# Fitting a nanobody to a helical face of PTS subunit IIA

A protein surface that mixes oily side chains with acids and bases poses an awkward problem: a binder must cover the nonpolar parts without stranding the charges between them. The largely helical site considered here, on PTS lactose/cellobiose transporter subunit IIA from *Bombilactobacillus mellis*, is such a surface. All structures were modelled, and every gain, loss or tie in binding was decided by computation, with nothing measured.

Target sequence: MDNKLITETAMKIIVHAGNARSLFHEIVKNNKQMDQELIINKIKEAEDELLKAHNIQTKLLQTEANGDKIVMTLLLSHAQDTLTEATMEEYVTKLFFNNREKIQ

Starting nanobody: QVKLQESGGGLVQPGESLTLSCAVSVRILLDFRLGWYRQAPGKQREMVASIDDDGSTNYLDSVKGRFTVSRDNTKNTVKLQMNSLKPEDTAIYYCNAVQPFVMGKDEYWGQGTQVTVSS

This is the structural model for those sequences.
Amino acid sequence: MDNKLITETAMKIIVHAGNARSLFHEIVKNNKQMDQELIINKIKEAEDELLKAHNIQTKLLQTEANGDKIVMTLLLSHAQDTLTEATMEEYVTKLFFNNREKIQ
Amino acid sequence: QVKLQESGGGLVQPGESLTLSCAVSVRILLDFRLGWYRQAPGKQREMVASIDDDGSTNYLDSVKGRFTVSRDNTKNTVKLQMNSLKPEDTAIYYCNAVQPFVMGKDEYWGQGTQVTVSS
């Protein structure tokens, strides 16, 4: 896999994972101004972006597993970090909203 | 921690009705899929009915038209209305909740409630 394709692939991961992260941040920050249906729909929008990033990551893993060398770059490493962060934010956001009402 | 508690099982005659209820310990505000499974003696656990967060339902073919699943997100409950019960419906009925993630899921089960339809 050449460096140009690695850079393009890394940028696609960063964009989709970043979009997901931004949506999760918006939900957690602004939830008091959102009804439940809006929260659920925004979570689904964030998960669509996260799925796109994960699909690109899966193709990279399959390329390497099939014997093609993938040269790790700082940009690709950053893409992996961004994807991991967005994945954790999905989990945290859902845990935040699944709690029973605790404070009156 | 998500906990599920079933109620409403019992012994009934063929053709009678029962309503099963399941209390969910968290708010059902998100994308939980809720449902009912059953396991008869010597058989594998099978899906009976499910209901998604958007209200979409799915049923085992043998119970279609007789069973109705519903959810009440304000009361954090899922119910199974079982009409026209038959001896083959005799089983332990389990409440199930699934929270999906992009990569994986969390799945929760109740302890089960016995439904017995006399022959």
């Amino acid at each position: 896999m050449d460096n140009k394709l690695i850079t393009e692939t890394a940028m696609k991961i960063i964009v989709h994972a970043g979009n997901a992260r931004s949506l999760f941040h918006e939900i957690v920050k602004n939830n008091k101004q959102m009804d439940q249906e809006l929260i659920i729909n925004k979570i689904k929008e964030a998960e669509d972006e996260l799925l796109k990033a994960h699909n690109i990551q899966t193709k990279l893993l399959q390329t390497e597993a099939n014997g093609d060398k993938i040269v790790m770059t700082l940009l690709l490493s950053h893409a992996q970090d961004t994807l991991t962060e967005a994945t954790m934010e999905e989990y945290v956001t859902k845990l935040f909203f699944n709690n029973r009402e605790k404070i009156q | 921690q998500v906990k599920l508690q079933e109620s409403g099982g019992g012994l009934v005659q063929p053709g009678e009705s029962l309503t099963l209820s399941c209390a969910v310990s968290v708010r059902i505000l998100l994308d939980f899929r809720l449902g009912w499974y059953r396991q008869a003696p010597g058989k594998q656990r099978e899906m009976v009915a499910s209901i998604d967060d958007d209200g979409s339902t799915n049923y085992l073919d043998s119970v279609k038209g007789r069973f109705t699943v519903s959810r009440d997100n304000t009361k954090n409950t899922v119910k199974l209305q079982m009409n026209s019960l038959k001896p083959e419906d005799t089983a332990i009925y389990y409440c199930n909740a699934v929270q999906p993630f992009v990569m994986g899921k969390d799945e929760y089960w109740g302890q089960g409630t016995q439904v017995t339809v006399s022959s």

Numbering runs sequentially along each chain rather than following an antibody scheme. Edits always belong to the binder, and each variant was built on the running best and compared with it.

## The CDR1 and CDR3 contacts

The first variant, D31N/F101G, was predicted to bind much more weakly. In CDR1, D31 had formed a salt bridge with target K94, despite lying near the acidic target E47. In CDR3, F101 had rested against target E90, Y91 and K94. With both the charge and the ring gone, the binder could not be placed reliably, and either loss could have been responsible.

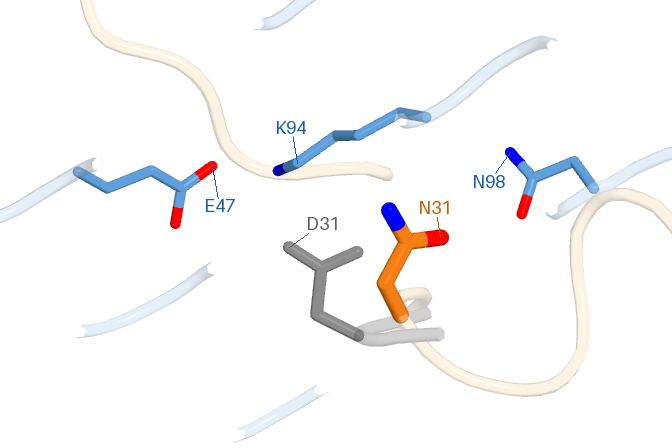
D31N laid onto the earlier pose near target E47, K94 and N98, with the old side chain gray, the new one orange and target residues blue. Throughout, dashed lines are the polar contacts of just the one model drawn; the text goes by what most predictions agree on, which may be fewer bonds.

F101N/V102A was also expected to be a far weaker binder. V102 had nestled among target E47, L50, L51, H54 and E90, its backbone hydrogen-bonded to E90. No dependable pose emerged, plausibly because alanine and asparagine offered too little nonpolar surface to replace valine and phenylalanine.

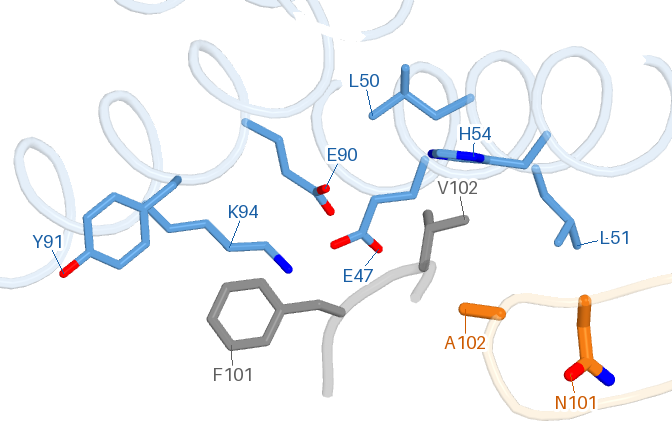
F101N/V102A beside target L50, L51, E90 and Y91.

With L30N/F32Y, predicted binding weakened sharply. These CDR1 positions had covered target K94 and F97 (through L30) and N98 (through F32). Both edits added polar groups, which are costly to bury without partners, though the model was too uncertain to show new contacts.

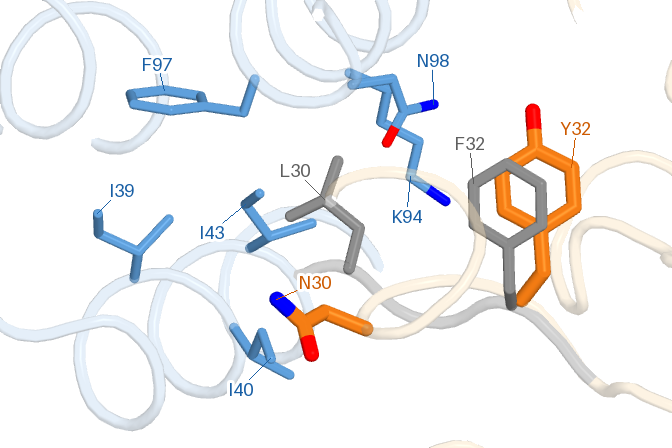
L30N/F32Y overlaid on the earlier pose near target K94, F97 and N98.

L30V/D53G left predicted binding about the same. Valine touched target I40 instead of K94 and F97, while in CDR2 glycine gave up only a marginal contact with target K44. Position 30 apparently had room for a different aliphatic side chain.

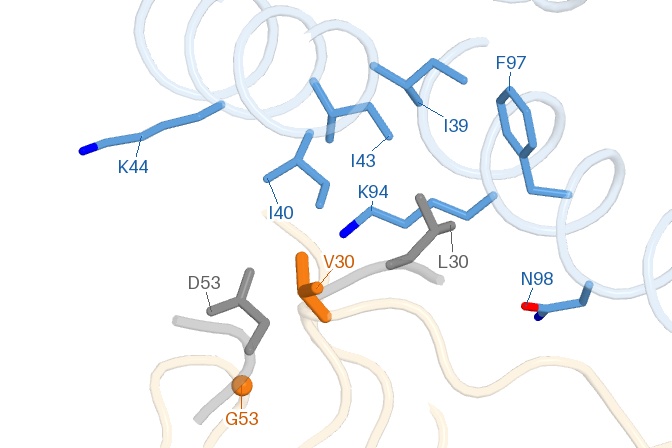
L30V/D53G with target I40, K44, K94 and F97.

V26D/F101E was expected to bind far more weakly. V26, in CDR1, had lain against target N98, and glutamate at 101 would have faced the acidic target E90 if the loop stayed put. Repulsion and lost nonpolar contact were both plausible causes, but no credible pose was found.

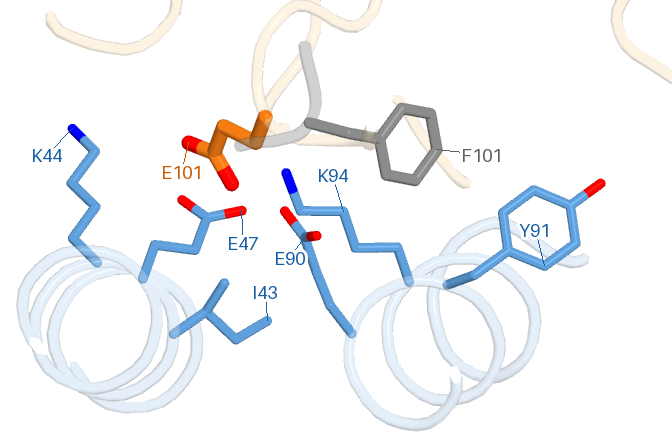
F101E overlaid on the earlier pose near target E90, Y91 and K94.

V26M/F32N was predicted to be a weaker binder, by a more moderate margin. Methionine kept the contact with target N98 and reached N99, whereas N32 only grazed N98. The extra reach seemingly did not make up for the missing ring.

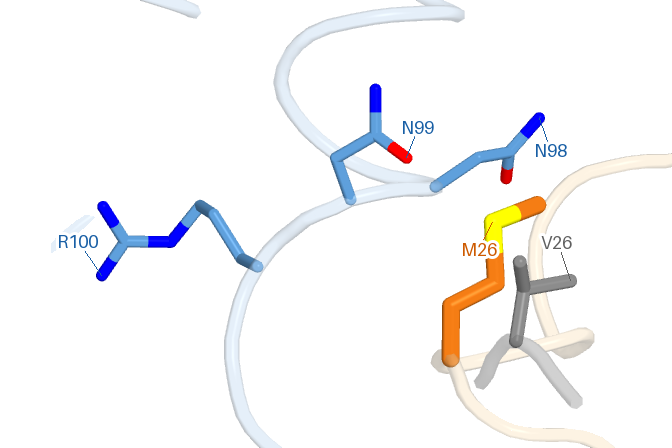
V26M beside target N98, N99 and R100.

## CDR2 and the stretch from 99 to 102

D54K/P100K was predicted to bind much more tightly and became the running best. Position 54, in CDR2, had no lasting target contact before or after, and K100 kept proline's backbone hydrogen bond to target K94. The gains appeared in CDR1: R27 met target N98, L29 met target I40, and D31 added a salt bridge to target K44. Altered loop shape or overall charge may have helped, but contacts at the edited positions did not explain the result.

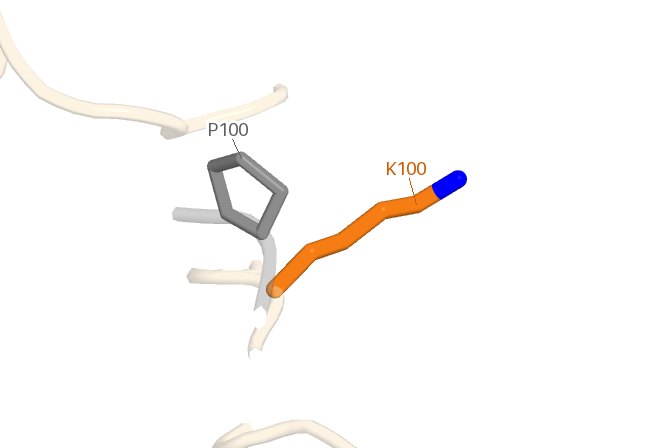
P100K, with no target residue near enough to draw.

On this new background, Q99L/F101K was expected to be a much weaker binder. Leucine could not reproduce the side-chain hydrogen bonding of Q99, which had engaged target N98, and lysine replaced the ring beside target K94. The pose became unreliable. Since an acid at 101 had fared no better, the missing ring seemed a likelier culprit than the sign of the charge.

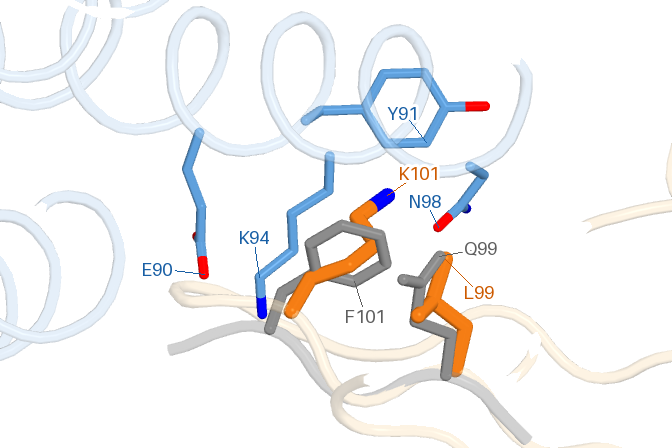
Q99L/F101K overlaid on the earlier pose near target E90, Y91, K94 and N98.

For D31I/V102K, the prediction was again far weaker binding. Isoleucine could not bridge to target K44 and K94, and lysine brought a long, charged chain to the spot beside target L50 and L51. No trustworthy pose resulted, so the nearby target acids apparently offered no rescue.

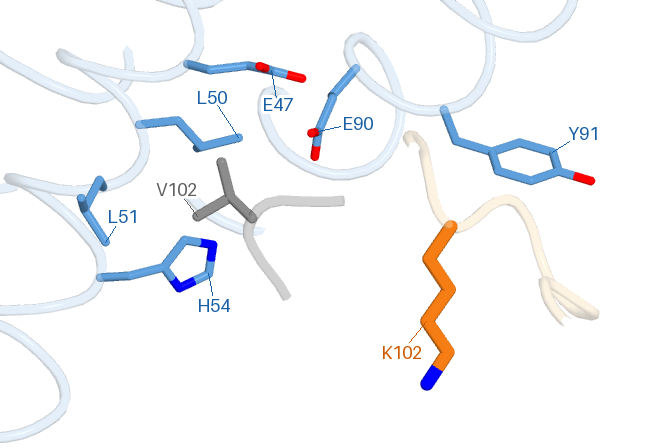
V102K overlaid on the earlier pose among target E47, L50, L51 and E90.

## CDR1 along the target helices

V26D/L30G was predicted to bind much more weakly. L30 had by now been touching target I43, K94 and F97, and glycine left no side chain to do so, while aspartate put a charge where valine had met target N98. The binder's position could no longer be resolved.

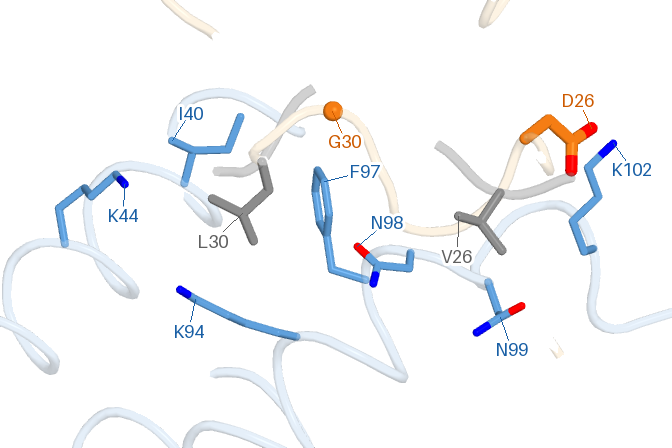
V26D/L30G overlaid on the earlier pose near target K94, F97 and N98.

L30I/R33T was expected to be a far stronger binder and took over as the running best. I30 kept target I43 and K94 but let go of F97, and position 33 made no persistent contact as either residue. Binder R27 left target N98, gaining a hydrogen bond to target N31 and a backbone pairing with target F97. Framework V2 reached target N98, while L29 lost target Q36. CDR1 seemed to have settled differently, though neither edit could be credited alone.

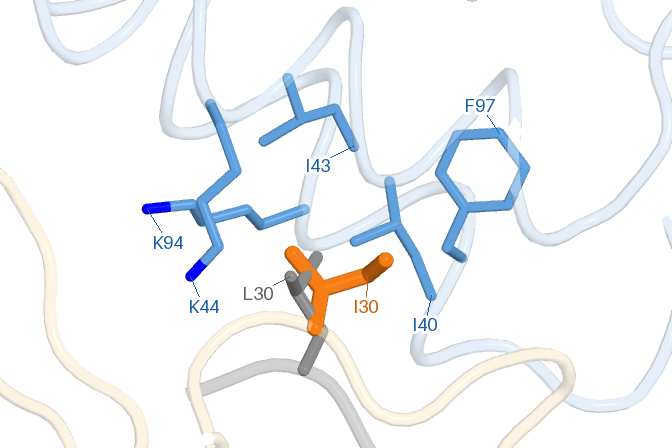
L30I beside target I43, K94 and F97.

V26A/F32I was predicted to bind far more weakly. Alanine still met target N98, but I32 scarcely did, and framework N73 lost a backbone hydrogen bond to target Q36. I30 picked up target F97 to no evident benefit. Being nonpolar was perhaps not enough at 32 without the ring's breadth.

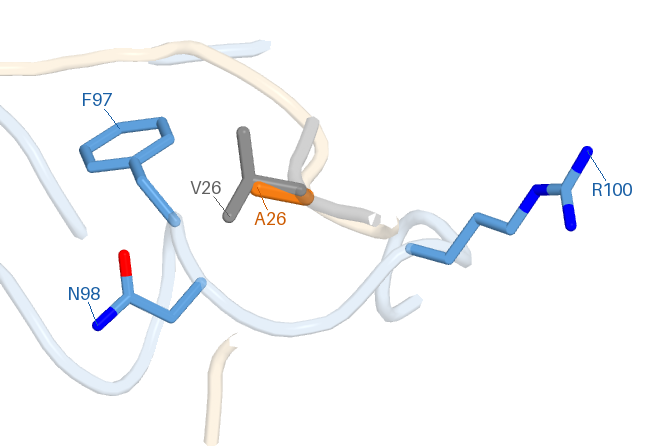
V26A beside target F97, N98 and R100.

R27V/F32T likewise gave a much weaker binder in the prediction. V27 lost arginine's bonds to target N31 and F97, instead pairing with the backbone of target R100 and touching target K102. T32 had no stable contact, and binder I28 lost target I39 and its backbone bond to target F97. The loop appeared to have slipped along the target, with new contacts failing to compensate.

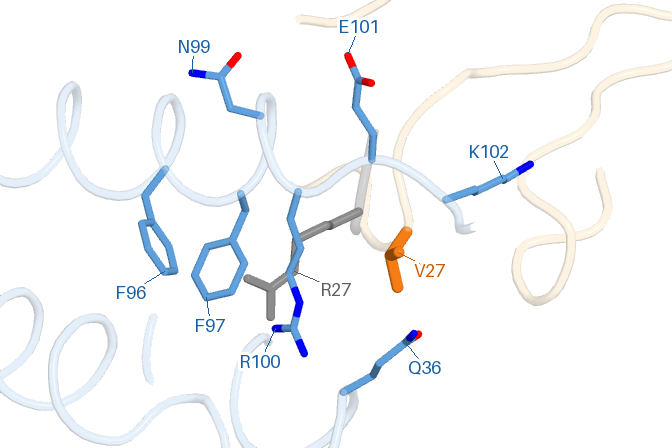
R27V near target F97, R100 and K102.

I28N/D31L was expected to bind much more weakly. I28 had filled a patch formed by target Q36, I39, I40 and F97. Asparagine hydrogen-bonded to Q36 but abandoned both isoleucines, and its backbone partner shifted from target F97 to N98. L31 touched target F97 in place of the salt bridges. Swapping polar and nonpolar character probably mismatched both positions.

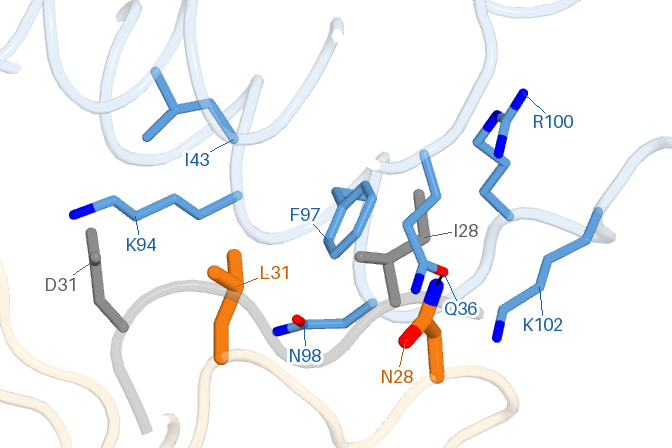
I28N/D31L near target Q36, K94, F97 and N98.

## Around target F97 and N98

V26I/K100R was predicted to bind about as tightly as the running best, which stayed in place. I26 still lay against target N98, R100 retained the backbone bond to target K94, and I30 added target F97. A bond made through the backbone can survive a change of side chain, consistent with proline, lysine and arginine all supplying it.

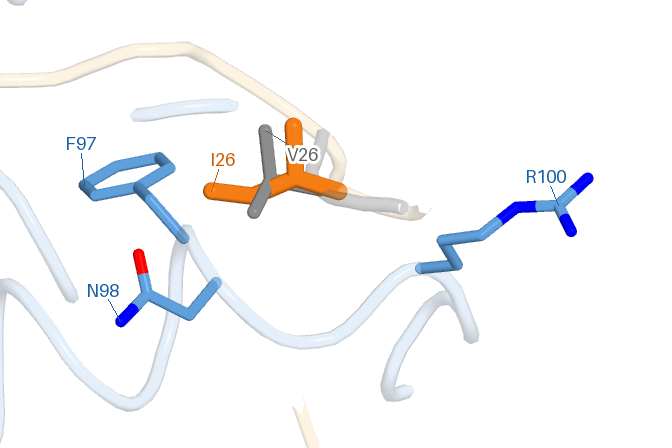
V26I beside target F97, N98 and R100.

R27K/Y108N was expected to be a weaker binder, though not drastically so. Lysine preserved both the contact and the backbone pairing with target F97 but lost the hydrogen bond to target N31. In CDR3, N108 lost tyrosine's faint contact with target N98. Arginine's longer reach and branched tip may therefore have mattered beyond its charge.

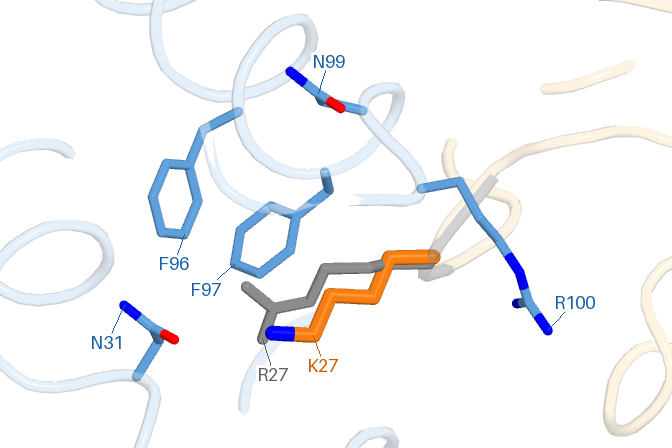
R27K near target N31, F96 and F97.

## The flanks of the site

Q99K/F101E was predicted to bind far more weakly. Q99 had leaned on target K94 while hydrogen-bonding to N98, so lysine there risked repulsion from K94, just as glutamate at 101 did from target E90. No reliable pose was available to test either explanation.

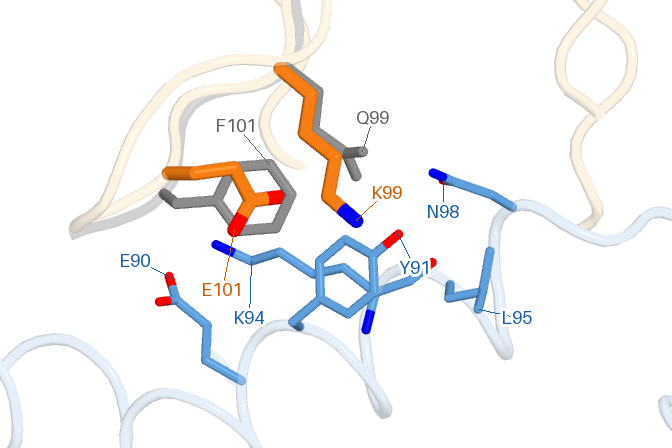
Q99K/F101E overlaid on the earlier pose near target E90, K94 and N98.

With I28G/D53L, a much weaker binder was expected. Glycine left the nonpolar patch, merely brushing target F97, and leucine traded the salt bridge that D53 now made with target K44 for contact with target I40. Binder R27 also lost its hydrogen bonds to target N31 and F97, suggesting that I28 had helped hold its neighbour in place.

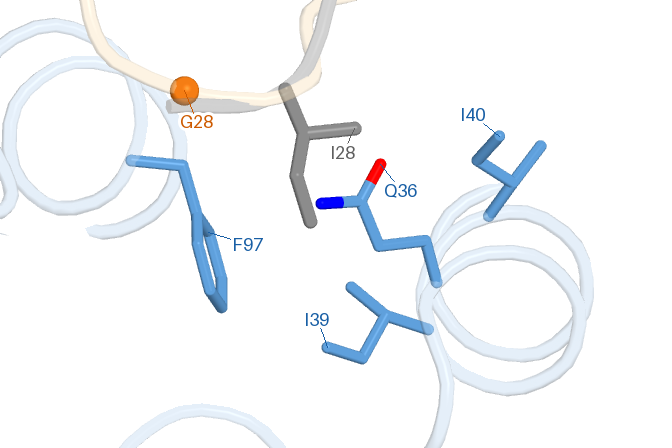
I28G near target Q36, I39, I40 and F97.

F32L/F101P was predicted to bind much more weakly. It removed the rings facing target N98 and Y91, and the model could not settle on a pose. Both replacements were nonpolar, so lost size and shape, or proline's backbone constraint, were the likely causes.

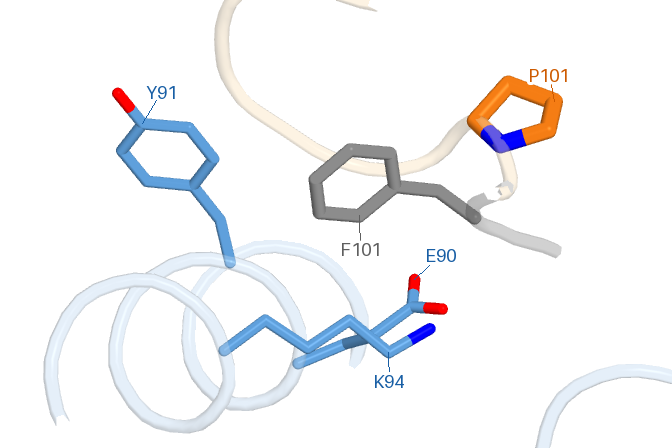
F101P overlaid on the earlier pose near target E90, Y91 and K94.

## What this target wants from a binder

The best design overall carried L30I/R33T/D54K/P100K. It was predicted to bind much more tightly than the start, with a confidently modelled interface.

Final nanobody: QVKLQESGGGLVQPGESLTLSCAVSVRILIDFTLGWYRQAPGKQREMVASIDDKGSTNYLDSVKGRFTVSRDNTKNTVKLQMNSLKPEDTAIYYCNAVQKFVMGKDEYWGQGTQVTVSS

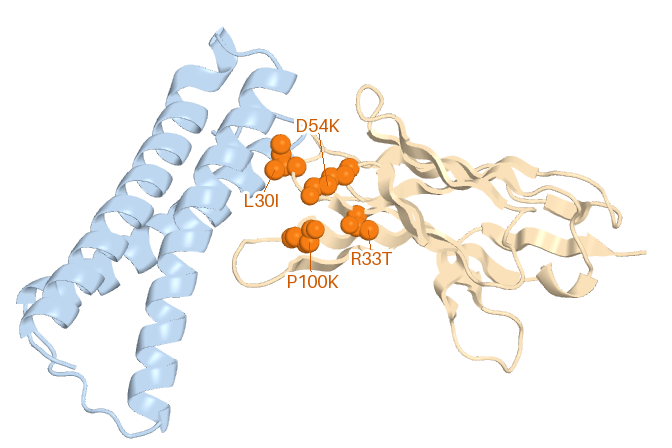
The final complex, with the target pale blue, the binder pale orange and side chains differing from the start as orange spheres.

In CDR1, the predictions favor an aliphatic side chain at 28 against target I39, I40 and F97, and another at 30 near target I43 and K94. They also favor arginine at 27 reaching target N31, aspartate at 31 between target K44 and K94, and phenylalanine at 32 against target N98, with valine or isoleucine at 26.

In CDR3, they favor glutamine at 99 for target N98, phenylalanine at 101 against target E90, Y91 and K94, and a compact valine at 102 beside target L50 and L51. Position 100 bonds through its backbone and accepted lysine or arginine.

The changes to avoid are replacing either phenylalanine, removing the charge at 31, and putting glycine or polar groups at the nonpolar positions. Because edits came in pairs, each preference remains an inference. Both predicted gains included an edit with no lasting target contact, so positions beside the interface also deserve attention.